Researcher: A phenylalanine on a loop marks this site, beside a helix of mixed hydrophobic and acidic residues. The target is a Campylobacter carrier domain-containing protein, or possibly one domain of it.

Target sequence: MQSRITNLIIEIAKELKNSNNIDENSYLFGSNDALFDSVGLIEFIVELEEALYDEFGKDISLSDEKAMSQSRSPFISIKTLSNYIYKSLNE

Starting 69-residue minibinder: RRRRRRRLRDLSREERERILMEKEEEIIREGLELRRRVMRLFANGEVEEAEEYMDNAAWYMRLVNELLQ

Computed backbone of the complex, before any changes:
Amino acid sequence: MQSRITNLIIEIAKELKNSNNIDENSYLFGSNDALFDSVGLIEFIVELEEALYDEFGKDISLSDEKAMSQSRSPFISIKTLSNYIYKSLNE
Amino acid sequence: RRRRRRRLRDLSREERERILMEKEEEIIREGLELRRRVMRLFANGEVEEAEEYMDNAAWYMRLVNELLQ
């Protein structure tokens, strides 16, 4: 399950960035090396939430109070986001 | 039968803009609420609890500030 989640995130990110240099250590937002600016991250979140529903049948919000209650942002990197989603799917 | 994934680029410009604006508004609302929660915890003397959320609050406020520009 974890690898399916990571691969799905990478697939969505690649579709939006047209880049082959995306892996689980890629930063999503907040640094010069990050894949997305603020607007791009919004688009990424919307596309990813739809893809998660399609793949797992679960209606997961990545921008709700649960995400805000983390000690660190789920959106630091693809790996961080994958871990957060895995945890959410197994609750 | 699994429903087909809806892509932003497959939508009309108006529908795409509406969906993105709604998500943007949600993120701004939740980020400001997180900042308010941290400020309330500090005001009530709940320093350890406030500090648990500070890094996340700072991260989201960076995102919120960029969206509001």

Modeller: Every structure here, and every verdict on binding, comes from computation rather than measurement. Each trial mutates the reference, the best binder so far, and is compared with it.

Researcher: What happens with Arg6 to Gln and Tyr53 to His?

Modeller: Predicted binding is unchanged, so neither is kept. Position 6, in helix 1, only grazes the target either way. In helix 3, Tyr53 rests on target Ser69, which histidine merely brushes, apparently at little cost.

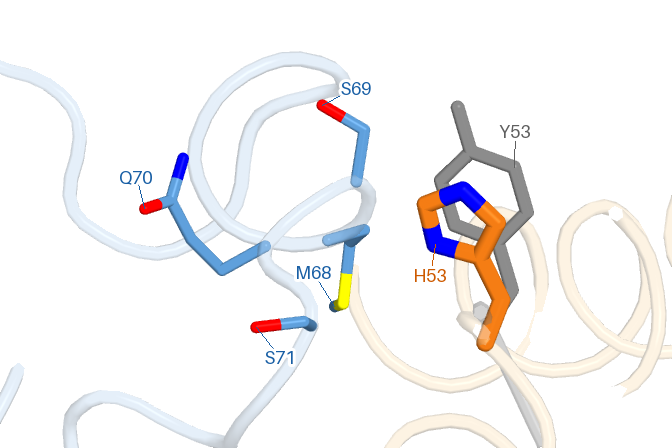
Tyr53 to His, old side chain gray and new orange, with target Met68, Ser69, Gln70 and Ser71 in blue. These views use one predicted model apiece and draw its polar contacts as dashes; a bond that most other predictions lack is treated as absent in the text.

Researcher: And Arg6 to Tyr with Arg37 to Lys?

Modeller: The design ranks about level, and the reference stays. Tyr6 settles against target Glu50, while position 37, in helix 2, loses its salt bridge to target Glu65. The effects may be small or may cancel.

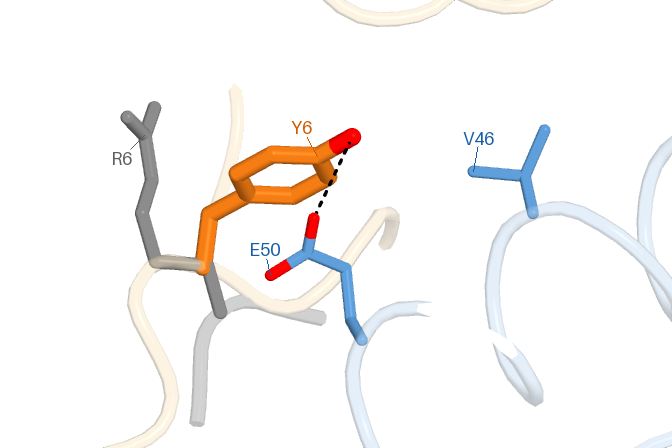
Arg6 to Tyr, with target Val46 and Glu50.

Researcher: Arg37 to Thr and Asp55 to Tyr?

Modeller: Predicted affinity holds steady, and neither is adopted. The bridge to target Glu65 disappears again, suggesting it is dispensable. Position 55, in helix 3, only skims the target with either side chain.

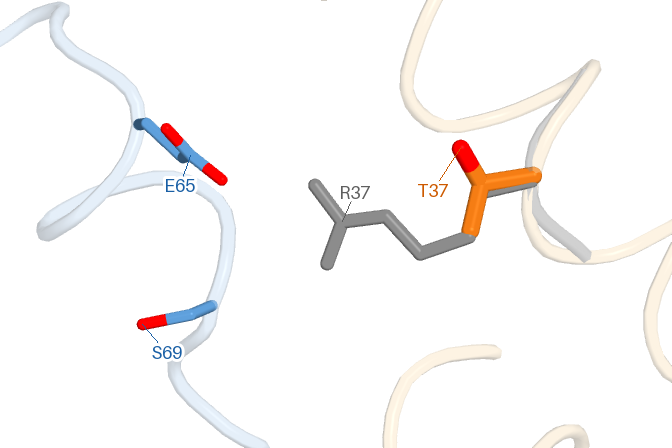
Arg37 to Thr, with target Glu65 and Ser69.

Researcher: What about Leu63 to Phe and Glu66 to Arg, in helix 3?

Modeller: Predicted binding is reduced, so both are dropped. Phe63 keeps leucine's contacts with target Phe29, Ser38 and Leu41 and adds Ile42, but Arg66 largely loses glutamate's packing against target Phe29. Either mutation could be responsible.

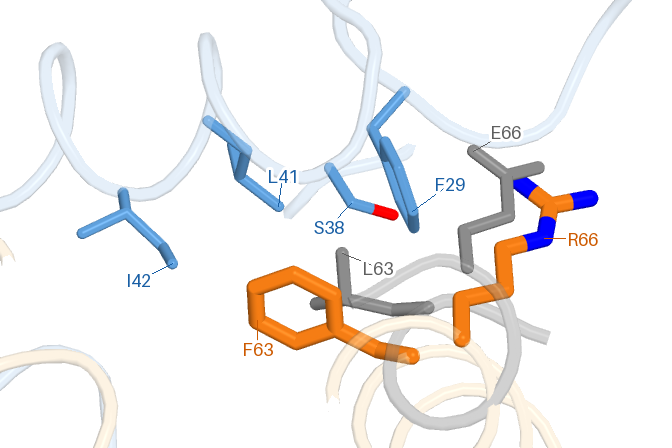
Leu63 to Phe and Glu66 to Arg, with target Phe29, Ser38, Leu41 and Ile42.

Researcher: Tyr53 to His with Tyr60 to Met?

Modeller: Predicted affinity increases, making this the reference. His53 lies against target Ser69 and Met60, also in helix 3, against target Met68, as the tyrosines do. Flexible methionine may fit its hydrophobic neighbour better, but the contacts don't explain the gain, and neither mutation is isolated.

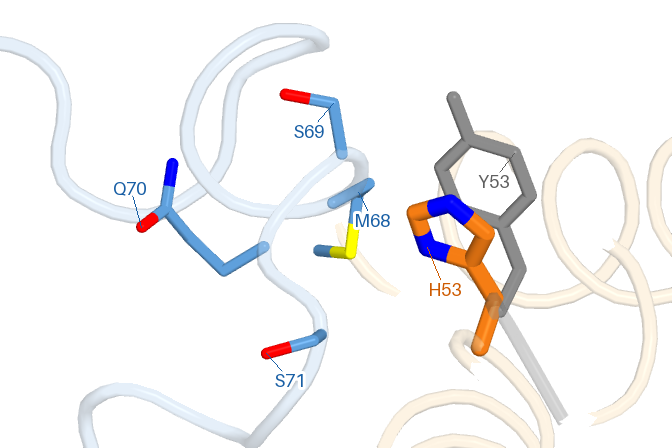
Tyr53 to His, with target Met68, Ser69, Gln70 and Ser71.

Researcher: Glu30 to Lys and Leu34 to Tyr, in helix 2?

Modeller: That pair ranks lower and is discarded. Position 30 still meets target Met68, but Tyr34 trades it for target Ser69, and binder Asn56 loses its hydrogen bond to the Met68 backbone. The fit around this loop may be disturbed.

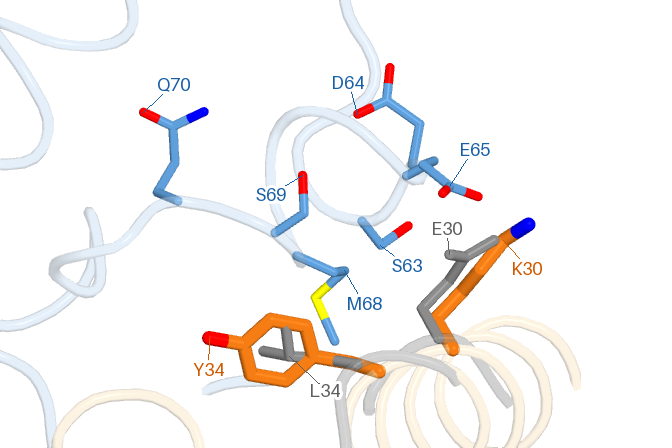
Glu30 to Lys and Leu34 to Tyr, with target Glu65, Met68 and Ser69.

Researcher: How about Glu30 to Phe, Asn56 to Thr and Arg62 to Ser?

Modeller: Predicted affinity decreases, so the reference stands. Phe30 adds contacts with target Ser63, Asp64 and Glu65. In helix 3, Thr56 shifts its hydrogen bonding along the target backbone, away from Met68, and Ser62 loses arginine's bond to the target Gly30 backbone. The cost can't be assigned to one mutation.

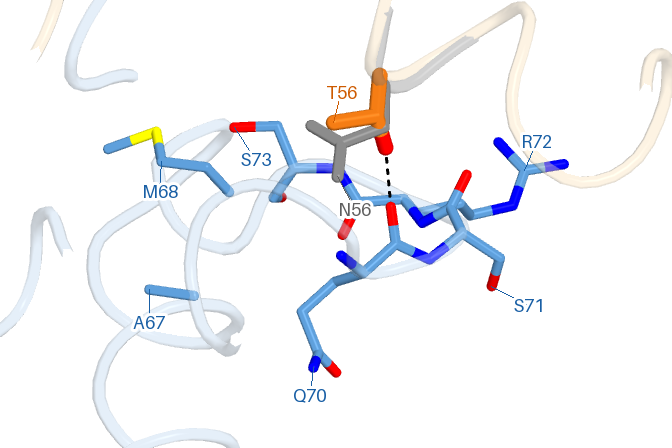
Asn56 to Thr, with target Met68, Gln70, Ser71, Arg72 and Ser73.

Researcher: Arg3 to Val, in helix 1?

Modeller: Predicted binding is unchanged, and arginine stays. Valine gives up a salt bridge to target Glu50 and contact with target Tyr53. Such a bridge may be worth little because water competes for both charges.

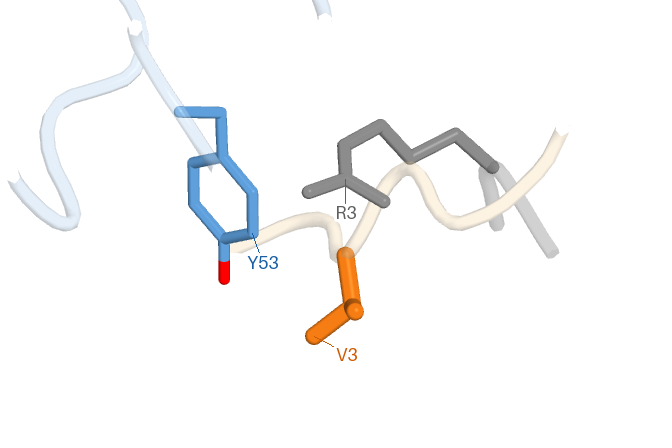
Arg3 to Val near target Tyr53, with the old binder overlaid on the new pose.

Researcher: Ile19 to Lys, in helix 2?

Modeller: It ranks about the same and isn't kept. Lysine preserves the contact with target Val46, plausibly through its hydrocarbon stem, and adds a salt bridge to target Glu50 without evident benefit.

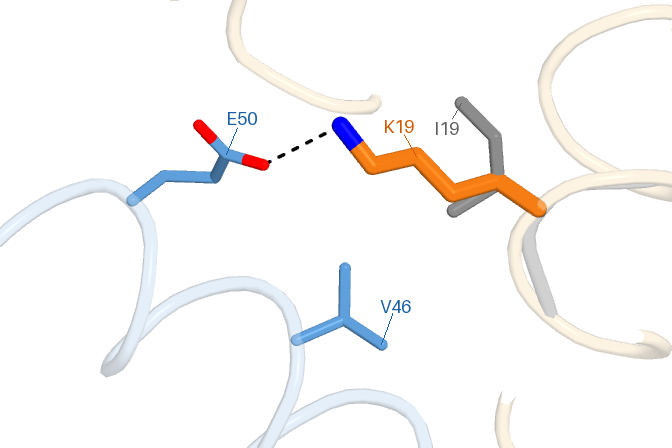
Ile19 to Lys, with target Val46 and Glu50.

Researcher: Glu26 to Phe, Leu34 to Tyr and Glu66 to Met?

Modeller: Predicted binding is greatly reduced, and all are dropped. Phe26, in helix 2, replaces hydrogen bonds to target Ser61 and Ser63 with packing. Tyr34 adds contacts with target Ser69 and Gln70, while Met66 keeps target Phe29 but loses Ser38. Depriving the serines of a polar partner may hurt, though the mutations aren't separated.

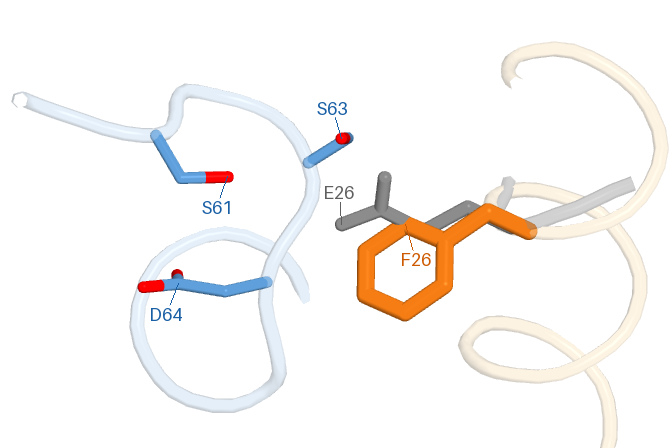
Glu26 to Phe, with target Ser61, Ser63 and Asp64.

Researcher: What does Leu63 to Phe do alone?

Modeller: Predicted affinity is essentially unchanged, so leucine stays. The ring again adds target Ile42 to the existing contacts. This suggests the earlier decrease involves Arg66, alone or in combination, although the reference now differs.

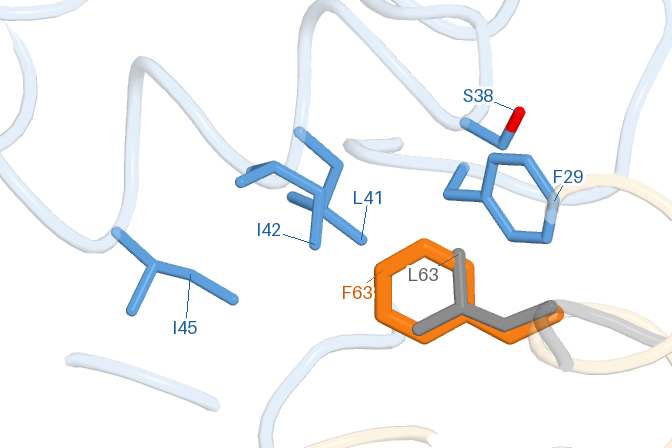
Leu63 to Phe, with target Phe29, Ser38, Leu41, Ile42 and Ile45.

Researcher: Trp59 to Phe, in helix 3?

Modeller: Predicted binding is improved, and Phe59 joins the reference. It retains target Phe29, Ser73 and Phe75 and gains Ile76, giving up Leu41 and a hydrogen bond to the Phe29 backbone. The smaller ring probably sits better among these hydrophobic loop residues.

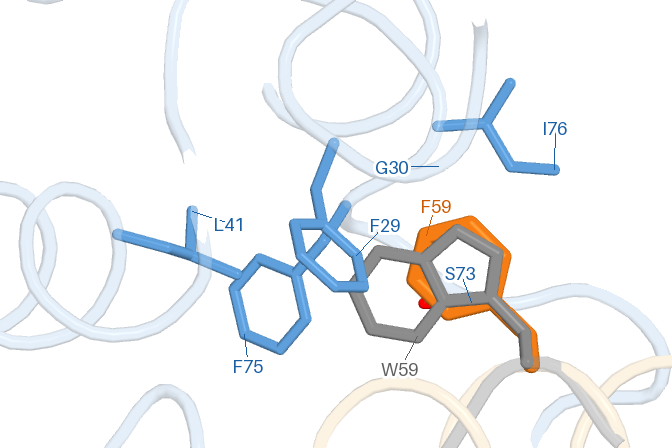
Trp59 to Phe, with target Phe29, Leu41, Ser73, Phe75 and Ile76.

Researcher: Asn56 to Gln?

Modeller: The ranking hardly moves, and the reference stands. The longer amide still bonds to the backbone of target Ala67, but exchanges bonds to Met68, Gln70 and Ser71 for bonds to Ser73, seemingly an even trade.

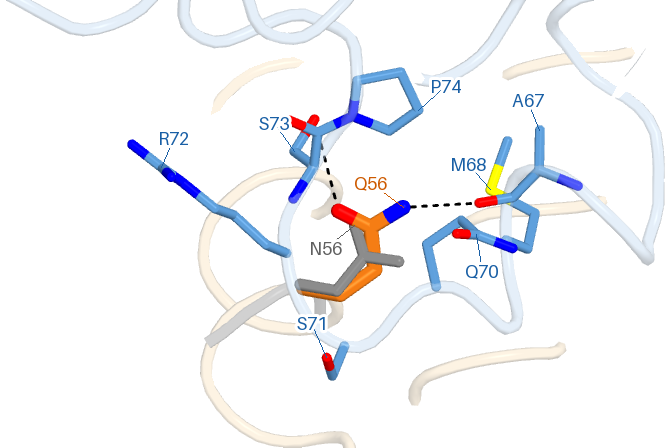
Asn56 to Gln, with target Ala67, Met68, Gln70 and Ser73.

Researcher: Glu52 to Lys and His53 back to Tyr?

Modeller: Predicted binding is unchanged, so neither carries forward. Position 52, in helix 3, scarcely reaches target Ser71 with either charge. Tyr53 rests on target Ser69 without histidine's bond to its backbone, suggesting that bond matters little.

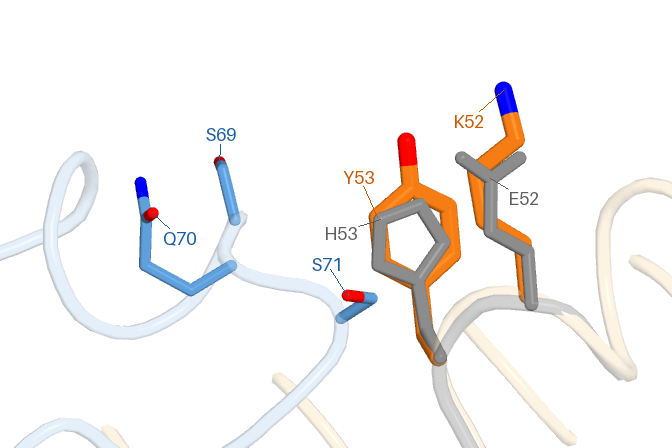
His53 to Tyr and Glu52 to Lys, with target Ser69, Gln70 and Ser71.

Researcher: Leu63 to Met?

Modeller: This ranks lower and is set aside. Methionine meets target Phe29, Ser38 and Leu41 just as leucine does, so the local contacts don't explain it. Elsewhere, binder Leu20 loses target Ile42, and binder Asn56 stops packing against target Gln70.

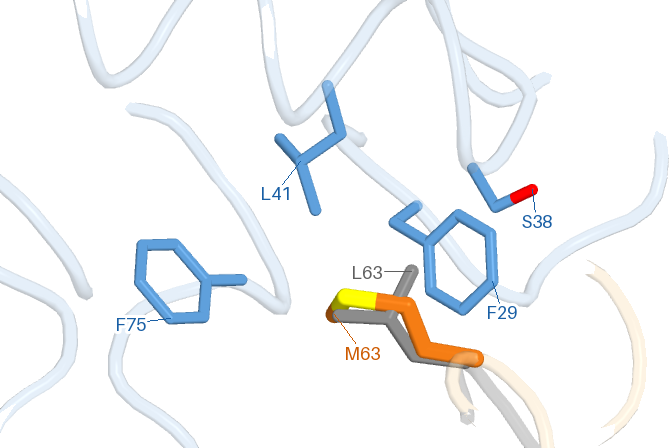
Leu63 to Met, with target Phe29, Ser38, Leu41 and Phe75.

Researcher: Glu30 to Gln with Asn56 to Gln?

Modeller: Predicted affinity stays level, leaving the reference in place. Gln56 again bonds to target Ala67 and Ser73. Gln30 lies against target Met68 as glutamate does, so that contact seems not to need a negative charge.

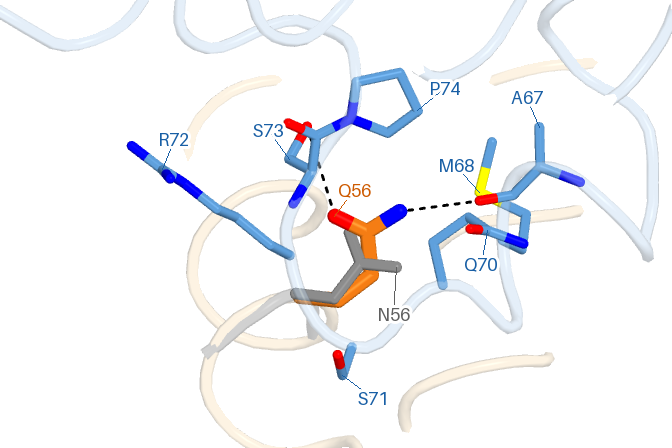
Asn56 to Gln, with target Ala67, Met68, Gln70 and Ser73.

Researcher: Arg16 to Tyr, Asn56 to Gln and Leu63 to Val?

Modeller: The design ranks higher and becomes the reference. In helix 2, where Arg16 has no lasting contact, Tyr16 hydrogen-bonds to target Glu43 and Glu47. Gln56 bonds to target Ala67 and Ser73, and Val63 keeps target Phe29 and Leu41 while releasing Ser38. Since Gln56 alone is neutral, the gain probably involves Tyr16, Val63 or the combination.

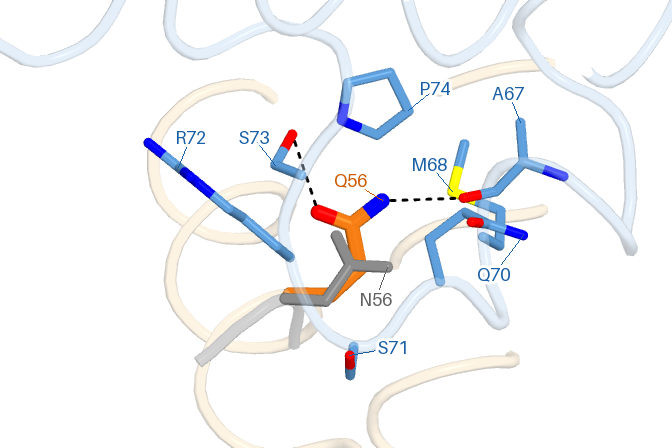
Asn56 to Gln, with target Ala67, Met68, Gln70 and Ser73.

Researcher: Arg2 to Glu and Phe59 to Asp?

Modeller: Predicted affinity decreases sharply, and both are rejected. Position 2, in the opening loop, has no stable target contact either way. Asp59 loses target Phe75 and Ile76 and only grazes Phe29 and Ser73. Putting a short, charged group in place of a ring at this hydrophobic patch is the likely cause, though it isn't isolated.

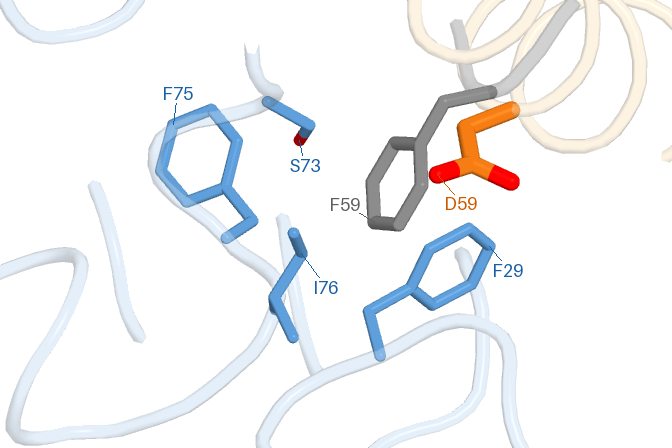
Phe59 to Asp, with target Phe29, Ser73, Phe75 and Ile76.

Researcher: Which design is best overall?

Modeller: The one carrying Arg16 to Tyr, Tyr53 to His, Asn56 to Gln, Trp59 to Phe, Tyr60 to Met and Leu63 to Val. It ranks far higher than the start, with a confidently predicted interface.

Its sequence: RRRRRRRLRDLSREEYERILMEKEEEIIREGLELRRRVMRLFANGEVEEAEEHMDQAAFMMRVVNELLQ

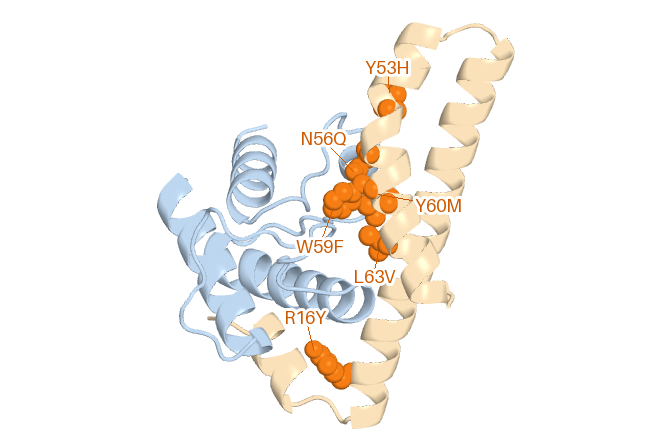
The final complex, target pale blue and binder pale orange, with side chains that differ from the start as orange spheres.

Researcher: So what does this target want from a binder?

Modeller: The predictions favor a hydrophobic face on helix 3. The clearest preference is phenylalanine over tryptophan at 59, against target Phe29, Phe75 and Ile76. Met60 against target Met68 and Val63 against target Phe29 and Leu41 are supported only in combinations. Position 63 also accepts leucine or phenylalanine.

Around that face, they favor hydrogen-bonding side chains: an amide at 56 for the target loop, and possibly Tyr16 for target Glu43 and Glu47 and Glu26 for target Ser63. Binder Leu8, Ile19, Leu20, Lys23 and Ile27 cover the target helix around Ile42 and Val46. Salt bridges from binder positions 3, 19 and 37 appear optional.

The predictions argue against methionine at 63 and, less certainly because other mutations accompany them, aspartate at 59, phenylalanine at 26, tyrosine at 34, and replacing Arg62 or Glu66.